# A nanobody against a GLPGLI family protein

The starting design is a nanobody that lies against a *Capnocytophaga* GLPGLI family protein, using both its CDR3 loop and one face of its framework.

Target: MNRNLLSLLFFIISLSAFSQNYQVIYKTEVNINNLKNIKDPIIKNNVESKLKAKRSHRFQLLVAGDKAVYSFYEQMLPEGIQLPKVERFYYKGNQVIAEREGVFVKYDLNHHQWTITDDSVTINGYVCYRAFTKRPHLIEALGDEEQEMEAWFCPDFPVKYGPEDFFGLPGLVLVARTKGATSSLVVEKIIPLKSAPQLKFPKIDKTFTPEEYKVFVNKEVNEFLEKLK

Starting nanobody: EVQLVESGGGLVQPGGSLRLSCAASGFTLSDYSMSWVRQAPGKGLEWIGRIEPDGSTKYNPSLESLVTISRDNSKNTLYLQMNSLRAEDTATYYCARRDIDDFFNRLTKVYWGQGTTVTVSS

Structure prediction before any mutation:
């Protein structure tokens, strides 16, 4: 084997992607302007109480190289603050599995058709870029309504991870918004870890495709409405 | 807590008109996209239309000439006006709102009312 070819081969192996271990903590940021539009004081008080509870919640993304888990970050909550209903996301290879109310839905990491823009901002000392996408709501009875997602992602963390359904961008998602929502998920801190964290992957015997999950959800809606009769 | 209560259904003669109401509680109605949906006996769900927060409306093309969606924000109430009613308009009518407040991004969460029944019969 030629010495120059052996040196080039050794150099290519040395450029392997570095696996990083870290914890990302997300918090809920509340859109205060929506409160100004609420005129009924009973409705306003109820909304304010829900938003106060959301500000107490924290979520984590545990990253161990090419694997990650997104879940609720267990902390002591103030008395009277309820635990949120939380979906979990399990990243392995080119796939992410969403745990949605007792069933598992498997997505390709490139499932979303993101539009990446030149808009940039510094978030927690990292340069981030704005991206957006649209996806259909799954309930067929509501017509062709789409949900607009907005994210700010950081290429300095070269993973396709983020909070909730905000995955597939070429960098870690630090800010995630859905159009019209009263709140957003925003990075609070990124904590380097000395070693790979222990990731809790459940045994998953069966998963839905996104299309199968749509069928399942619409069947449950029909059954729910039949019970109302 | 989010609640939707439909009212105004009943027996109506062919060619008649009827206005259905949907009283909303636990949220400000004008902050959300609100929809009307119906289900005729033995048939699937049929989307009627929706009103957006900015007041714009979109309708099922097959019903567009027969229905009008409006709201009264001071009463937190959604309306469905139906004209020139036919026997095939006999159905249970529901109002619905998506859950977009939860940052968990629930693609499937919908708040439904209990429904109000319209019967179009001689």
């Amino acid at each position: 084997m030629n010495r120059n070819l052996l040196s080039l081969l050794f150099f290519i192996i040395s450029l392997s992607a570095f696996s990083q271990n870290y914890q990302v903590i997300y918090k809920t940021e509340v859109n205060i302007n929506n409160l100004k539009n609420i005129k009924d004081p009973i409705i306003k008080n109820n909304v304010e109480s829900k938003l106060k509870a959301k500000r107490s919640h924290r979520f984590q993304l545990l990253v161990a190289g090419d694997k990650a888990v997104y879940s609720f970050y267990e902390q002591m909550l103030p008395e009277g603050i309820q635990l949120p209903k939380v979906e979990r996301f399990y990243y392995k290879g080119n796939q992410v599995i969403a745990e949605r109310e007792g069933v598992f839905v498997k997505y390709d990491l490139n499932h979303h058709q993101w539009t990446i823009t030149d808009d940039s901002v510094t978030i927690n000392g990292y340069v981030c870029y704005r991206a957006f996408t649209k996806r259909p709501h799954l309930i067929e009875a509501l017509g062709d309504e789409e949900q607009e997602m907005e994210a700010w992602f950081c290429p300095d963390f070269p993973v396709k991870y983020g909070p909730e359904d905000f995955f597939g961008l070429p960098g870690l998602v630090l800010v995630a918004r859905t159009k019209g929502a009263t709140s957003s998920l925003v990075v609070e801190k990124i904590i380097p870890l000395k070693s790979a964290p222990q990731l809790k992957f459940p045994k998953i015997d069966k998963t839905f495709t996104p299309e199968e999950y749509k069928v399942f959800v619409n069947k449950e809606v029909n059954e729910f409405l039949e019970k109302l009769k | 807590e989010v609640q939707l209560v439909e009212s105004g259904g009943g027996l109506v003669q062919p060619g008649g008109s009827l206005r259905l109401s949907c009283a909303a509680s636990g949220f400000t109605l004008s902050d959300y996209s609100m929809s009307w949906v119906r289900q005729a006996p033995g048939k699937g769900l049929e989307w009627i239309g929706r009103i957006e927060p900015d007041g714009s409306t979109k309708y099922n093309p097959s019903l567009e000439s027969l229905v009008t969606i409006s709201r009264d924000n001071s009463k937190n109430t959604l309306y469905l006006q139906m004209n020139s009613l036919r026997a095939e308009d006999t159905a249970t009518y529901y109002c619905a709102r998506r859950d977009i407040d939860d940052f968990f991004n629930r693609l499937t969460k919908v708040y439904w009312g209990q429904g109000t029944t319209v019967t179009v019969s001689s």

All structures and binding outcomes here are predictions, unsupported by affinity measurements. Numbering is sequential along each chain. Substituted residues always belong to the binder, and their contact partners to the target.

Framework residues Val37, Leu45, Trp47, Tyr94 and Trp112 cover a nonpolar target surface formed by Ala141, Leu142 and the helix bearing Val221, Phe224 and Leu225. CDR3 extends from there toward target Lys54, Lys85 and Leu185. Each mutant is built on, and compared with, the best design so far, called the incumbent.

## CDR3 and the target loop around His137

The first mutant combines Gly26Lys, Arg98Lys, Ile100Ala and Thr108Asn. Gly26 grazes target Ile43, Arg98 engages His137 and Glu145, Ile100 rests on Gly180, and Thr108 on Tyr213 and Val217. Predicted stability is essentially unchanged. Lys26 reaches Asn46 and Ala100 meets Ala181, perhaps offsetting the lost Glu145 salt bridge and helix packing.

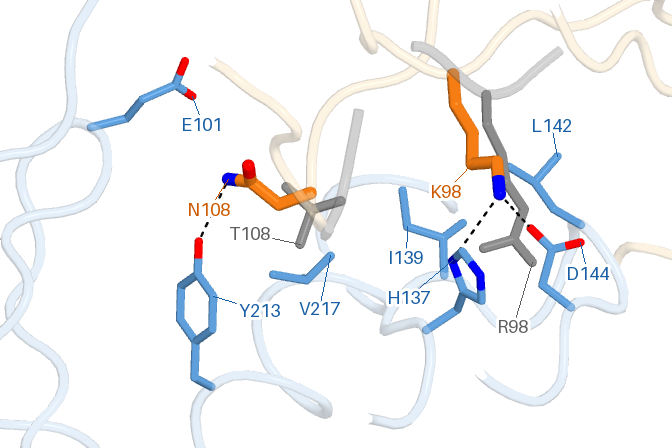
Arg98Lys and Thr108Asn near target His137 and Tyr213, with old side chains gray, new ones orange and target residues blue. Dashes in these pictures mark polar contacts in a single prediction; the text counts only contacts that most of the models share.

Asp31Glu, Lys58Phe and Leu107His alter two largely idle residues and a leucine that contacts target Arg135 and Leu138. The complex is predicted to be about as stable as before. Glu31 gains a salt bridge to Lys50, which may compensate for the loose fit of His107 and its missing backbone hydrogen bond to Leu138.

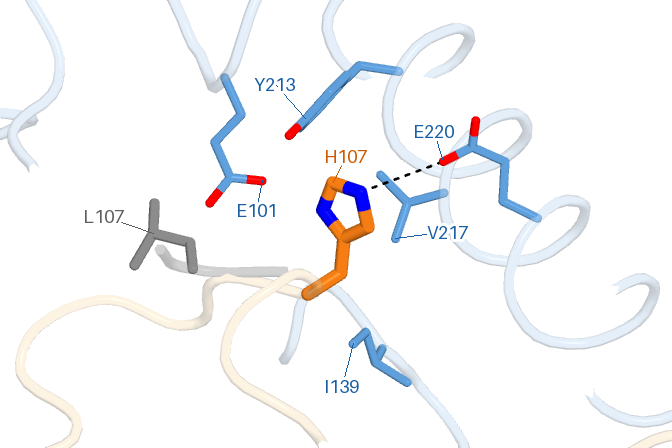
Leu107His near target Glu101, Ile139 and Tyr213, with the old binder overlaid on the new pose.

Arg98Lys returns with Asp101Ser, Phe103Trp and Phe104Thr. The Asp101 backbone bonds to target Lys54, Phe103 lies on Leu185, and Phe104 covers Pro84 through Val86 and Glu164. This set is predicted to destabilize the complex. The pose shifts, and although Trp103 retains Leu185, Ser101 and Thr104 find little to hold, a plausible source of the loss.

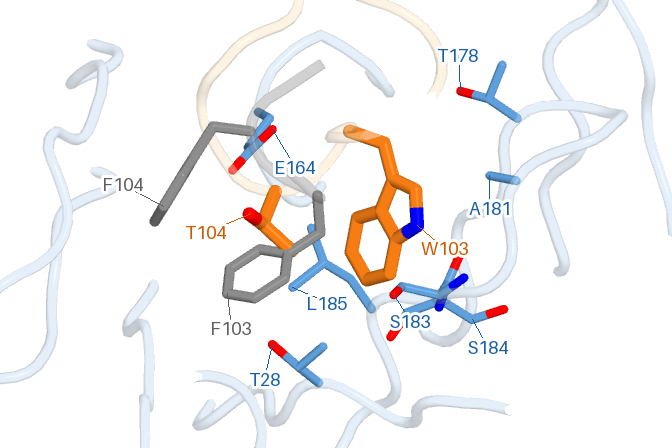
Phe103Trp and Phe104Thr near target Glu164, Ser184 and Leu185.

Ile100Pro, Phe103Pro, Phe104Pro and Thr108Ser replace the same phenylalanines, along with the residues on target Gly180 and Tyr213. The substitutions are predicted to stabilize the complex, and this mutant replaces the starting design as incumbent. In a shifted pose, Pro104 sits against Arg135, His137 and Gln147, Ser108 hydrogen-bonds to Glu101 through backbone and side chain, and binder Asp99 pairs with Lys50 and Lys54. Proline restricts backbone motion, so the loop may be held in a shape suited to these contacts.

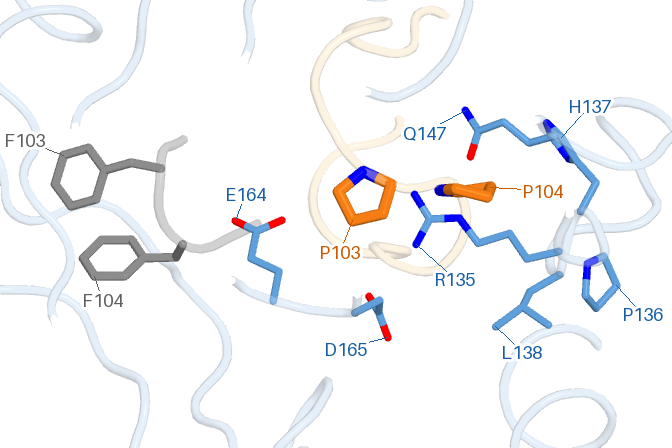
Phe104Pro and Phe103Pro near target Arg135, His137 and Gln147, with the old binder overlaid on the new pose.

## CDR1 and the charged surface around target Glu101

Next come Thr28Ile, Pro103Lys, Ser108Lys and Lys109Trp. Thr28 touches target Ile43 and Ser108 holds Glu101, while the other two make only glancing contacts. Destabilization is predicted. Yet Ile28 nestles against Leu35, Ile38 and Val47, Trp109 meets Lys85, and Lys103 and Lys108 bridge to Glu164 and Glu101, respectively. Flexible ion pairs may be a poor exchange for a rigid proline and the serine's hydrogen bonds.

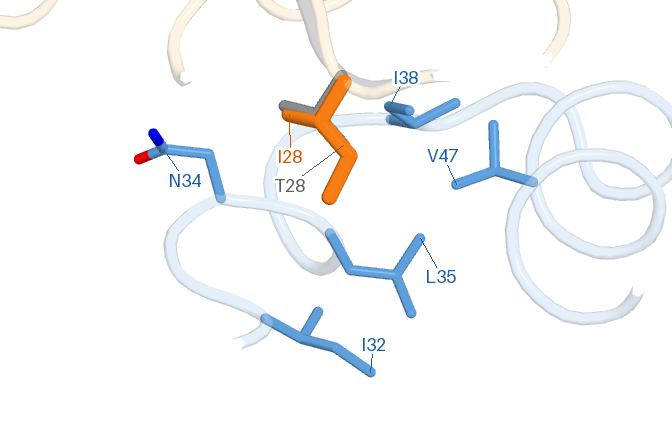
Thr28Ile near target Leu35, Ile38 and Val47, with the old binder overlaid on the new pose.

Another mutant carries Asp31Asn, Asp101Ser, Asn105Arg and Lys109Arg. Asp31 touches target Val47, Asn105 touches Leu138, and Asp101 now pairs with Lys54 while hydrogen-bonding to Thr182 and Ser183. The changes are predicted to destabilize the complex severely. Arg105 finds Glu87 and Arg109 the Lys85 backbone, but Ser101 keeps only a contact with Ala181. Dismantling the aspartate's polar network probably contributes.

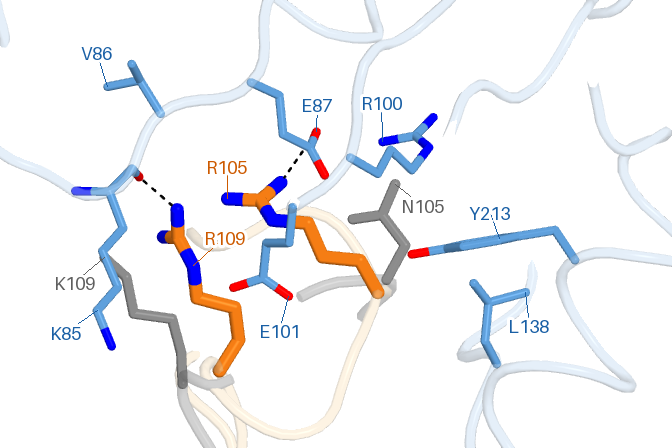
Asn105Arg and Lys109Arg near target Lys85, Glu87 and Leu138.

Asp31Phe, Asn105Gly and Leu107Ile revisit the residues on target Val47 and Leu138, plus a leucine lying against Glu101 and Glu220. Together they are predicted to stabilize the complex, and all are carried forward. Phe31 spreads across a mostly nonpolar patch including Ile32, Leu35, Ile38 and Val47. Ile107 adds Ile139, Val217 and Val221, and the Gly105 backbone bonds to Tyr213. Greater hydrophobic burial is a likely reason, though no substitution can be credited alone.

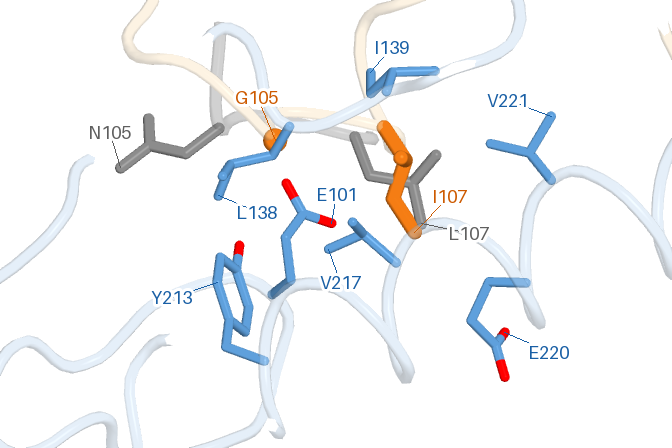
Leu107Ile and Asn105Gly near target Ile139, Tyr213, Val217 and Val221.

Phe31Asp, Ser56Thr, Pro104Arg and Ser108Asp change that phenylalanine, a serine without partners, the proline on target Arg135 and His137, and the serine on Glu101. A large destabilization is predicted. Asp31 trades the nonpolar patch for a hydrogen bond to Asn34. Arg104 and Asp108 each form a salt bridge but also approach a like charge, Arg100 and Glu101 respectively, so repulsion probably compounds the lost burial.

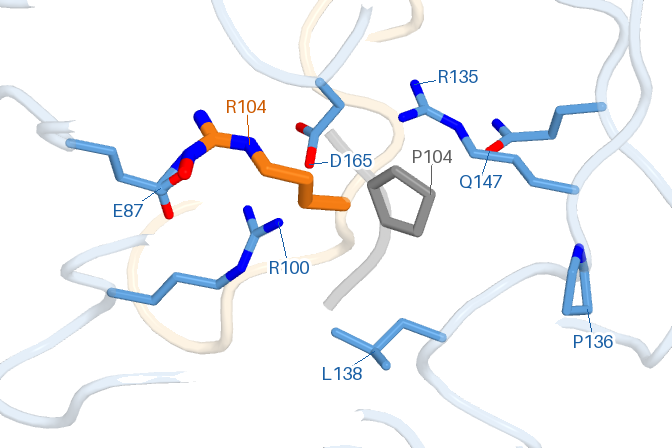
Pro104Arg near target Glu87, Arg100 and Arg135.

Phe31Asp, Pro104Phe and Ser108Thr alter those same contacts, accompanied by Lys109Gly at a position now without a steady partner. The prediction is again a less stable complex, though less drastically so. Phe104 lies against target Arg100, Arg135 and Leu138, and Thr108 keeps the side-chain bond to Glu101 but loses the backbone one. Asp31 only brushes Asn34, suggesting that the uncovered patch is again costly.

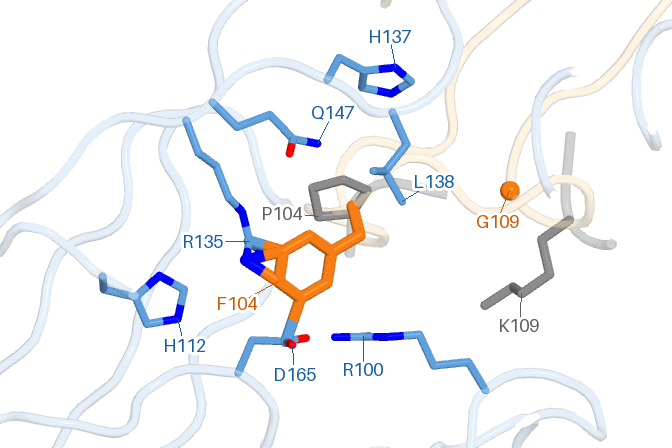
Pro104Phe and Lys109Gly, shown with target Arg100, Arg135 and Leu138.

## CDR2 and the flanks of CDR3

Arg50Phe, Asp101Ser, Pro103Asp and Ile107Phe come together. Arg50 pairs with target Glu145, Asp101 holds its network, Pro103 has only light contacts, and Ile107 lies on the helix. Predicted stability hardly moves, and the incumbent stays. Phe107 reaches Phe216, while Asp103 hydrogen-bonds to His137 and the Leu138 backbone. These gains may balance the salt bridges lost at binder positions 50 and 101.

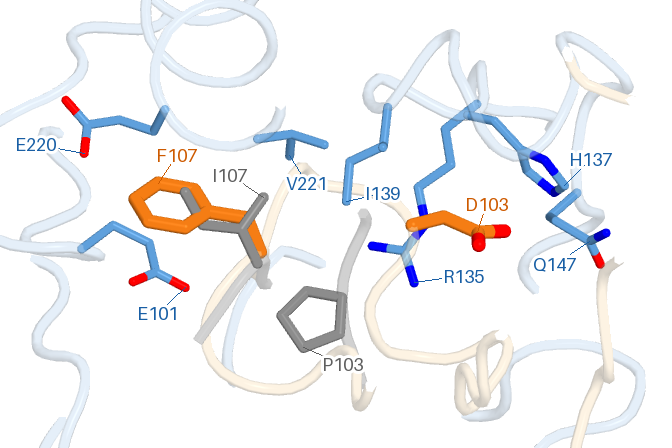
Ile107Phe and Pro103Asp near target Glu101, His137 and Val221.

Lys58Asn, Arg98Asp, Pro103Asn and Gly105His replace a lysine paired with target Glu145, two lightly engaged residues, and the glycine bonded to Tyr213. The combination is predicted to destabilize the complex. Asn103 bonds to Glu87 and Asp165, and His105 retains Tyr213, but the Glu145 bridge disappears. Making the binder more negative near this acidic loop may be the cost.

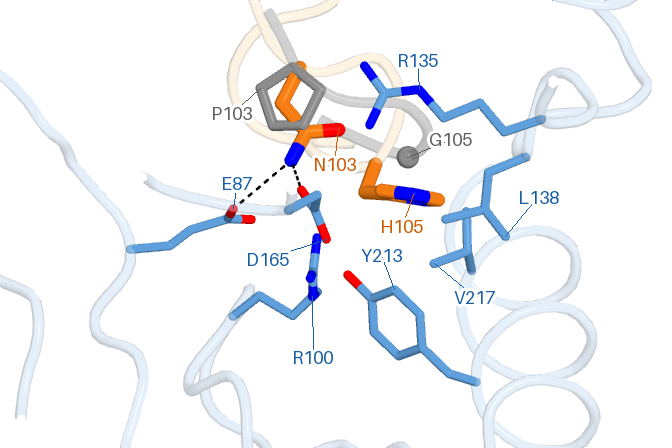
Gly105His and Pro103Asn near target Glu87, Asp165 and Tyr213.

Among the residues changed by Ser33Tyr, Thr57Ile, Lys109Gly and Val110Ile, only the valine has a steady partner, target Leu142. Stabilization is predicted, making this mutant the incumbent. Ile110 stays on Leu142, Tyr33 skims Lys179 and Gly180, and the other two remain unengaged. The contacts do not readily explain the gain.

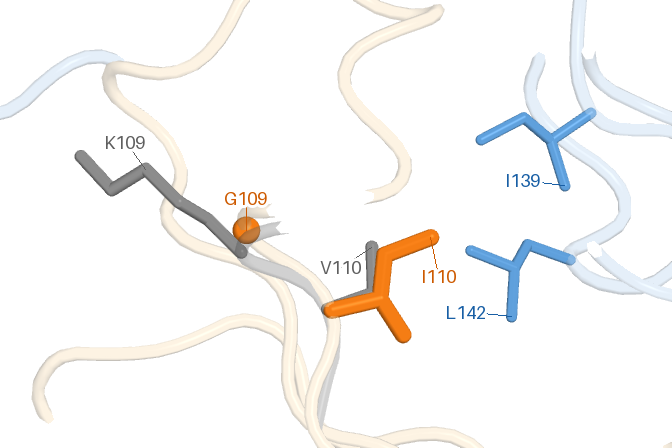
Val110Ile and Lys109Gly, shown with target Ile139 and Leu142.

## The target's Thr182 loop and Val217 helix

Pro100His, Asp101Ala and Pro103Lys remove two prolines with slight contacts and the aspartate tied to target Lys54, Thr182 and Ser183. The complex is predicted to lose stability. The His100 backbone bonds to Gln147 and Lys103 pairs with Glu87 and Glu164, apparently too little to repay the lost network and loop rigidity.

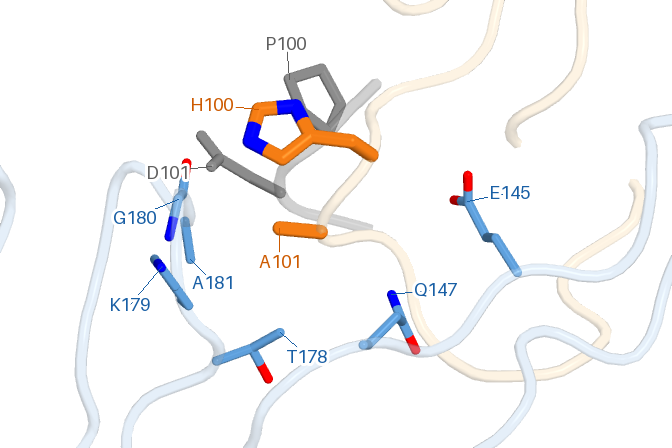
Asp101Ala and Pro100His near target Gln147, Thr178 and Ala181, with the old binder overlaid on the new pose.

Phe31Tyr, Pro100Leu and Asp101Gly involve the same network and the ring on target Ile32, Ile38 and Val47. These too are predicted to destabilize the complex. Tyr31 keeps most of the patch and bonds to the target backbone, while Leu100 meets Gly180 and Ala181. Gly101 retains none of the aspartate's polar bonds and may loosen the loop, making it the likelier liability.

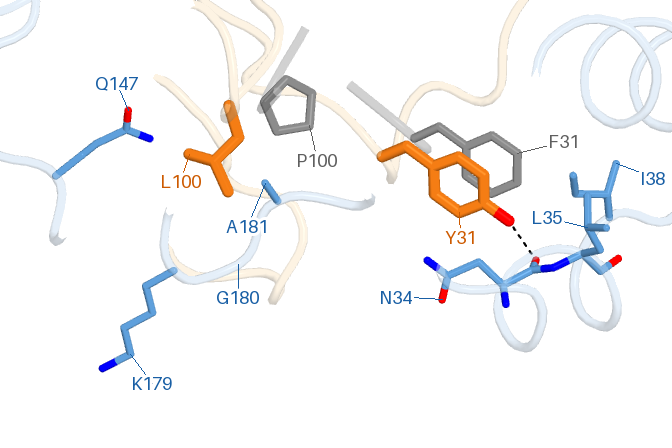
Phe31Tyr and Pro100Leu near target Asn34, Ile38, Gly180 and Ala181.

Tyr33Asn, Gly105Phe, Ile107Leu and Ile110Thr change residues that touch target Gly180, Tyr213, the Val217 helix and Leu142, respectively. The predicted effect is destabilizing. Phe105 gains packing but loses the backbone bond to Tyr213, Leu107 gives up Ile139 and Val221, Thr110 only grazes Leu142, and Asn33 has no steady partner. A poorer fit to the nonpolar surface is a reasonable inference.

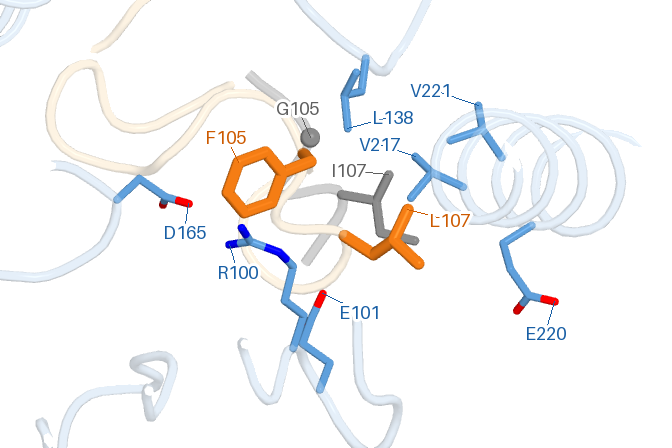
Gly105Phe and Ile107Leu near target Leu138, Val217 and Val221.

## The whole interface

The best design carries Asp31Phe, Ser33Tyr, Thr57Ile, Ile100Pro, Phe103Pro, Phe104Pro, Asn105Gly, Leu107Ile, Thr108Ser, Lys109Gly and Val110Ile. Its complex is predicted to be far more stable than the starting one, and its interface is modelled with confidence.

Final nanobody: EVQLVESGGGLVQPGGSLRLSCAASGFTLSFYYMSWVRQAPGKGLEWIGRIEPDGSIKYNPSLESLVTISRDNSKNTLYLQMNSLRAEDTATYYCARRDPDDPPGRISGIYWGQGTTVTVSS

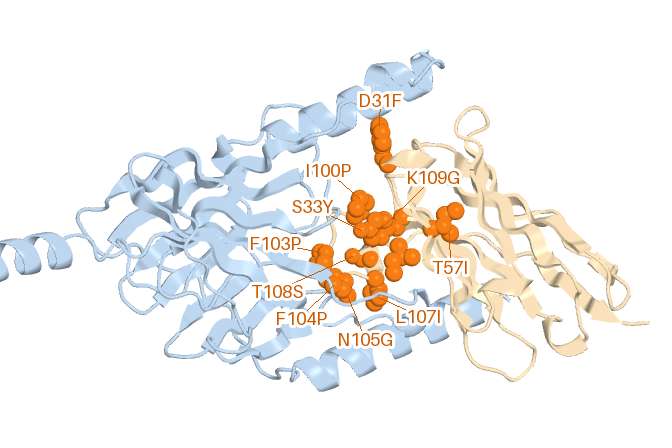
The final complex, with the target pale blue, the binder pale orange and side chains that differ from the start as orange spheres.

The predictions favor a binder that covers this target's nonpolar surfaces: an aromatic residue at position 31 for target Ile32, Ile38 and Val47, and hydrophobic residues at 107 and 110 for Ile139, Leu142 and the Val217 helix. The framework contacts through binder Val37, Leu45, Trp47, Tyr94 and Trp112 persist, though no mutant tests them.

They also favor a proline-rich CDR3 with compact polar anchors: Asp101 for target Lys54, Thr182 and Ser183, Ser108 for target Glu101, and the Gly105 backbone for target Tyr213. Basic residues at binder positions 58, 98 and 106 complement target Glu145, Asp144 and Glu87.

Changes to avoid include uncovering the patch under position 31, placing like charges beside target Arg100 or Glu101, and exchanging loop prolines for long basic side chains, even when salt bridges result. Removing binder Asp101 accompanies predicted destabilization in all but one mutant, where new contacts may compensate. Because the substitutions always come in groups, these preferences are better supported as combinations than as rules for single residues.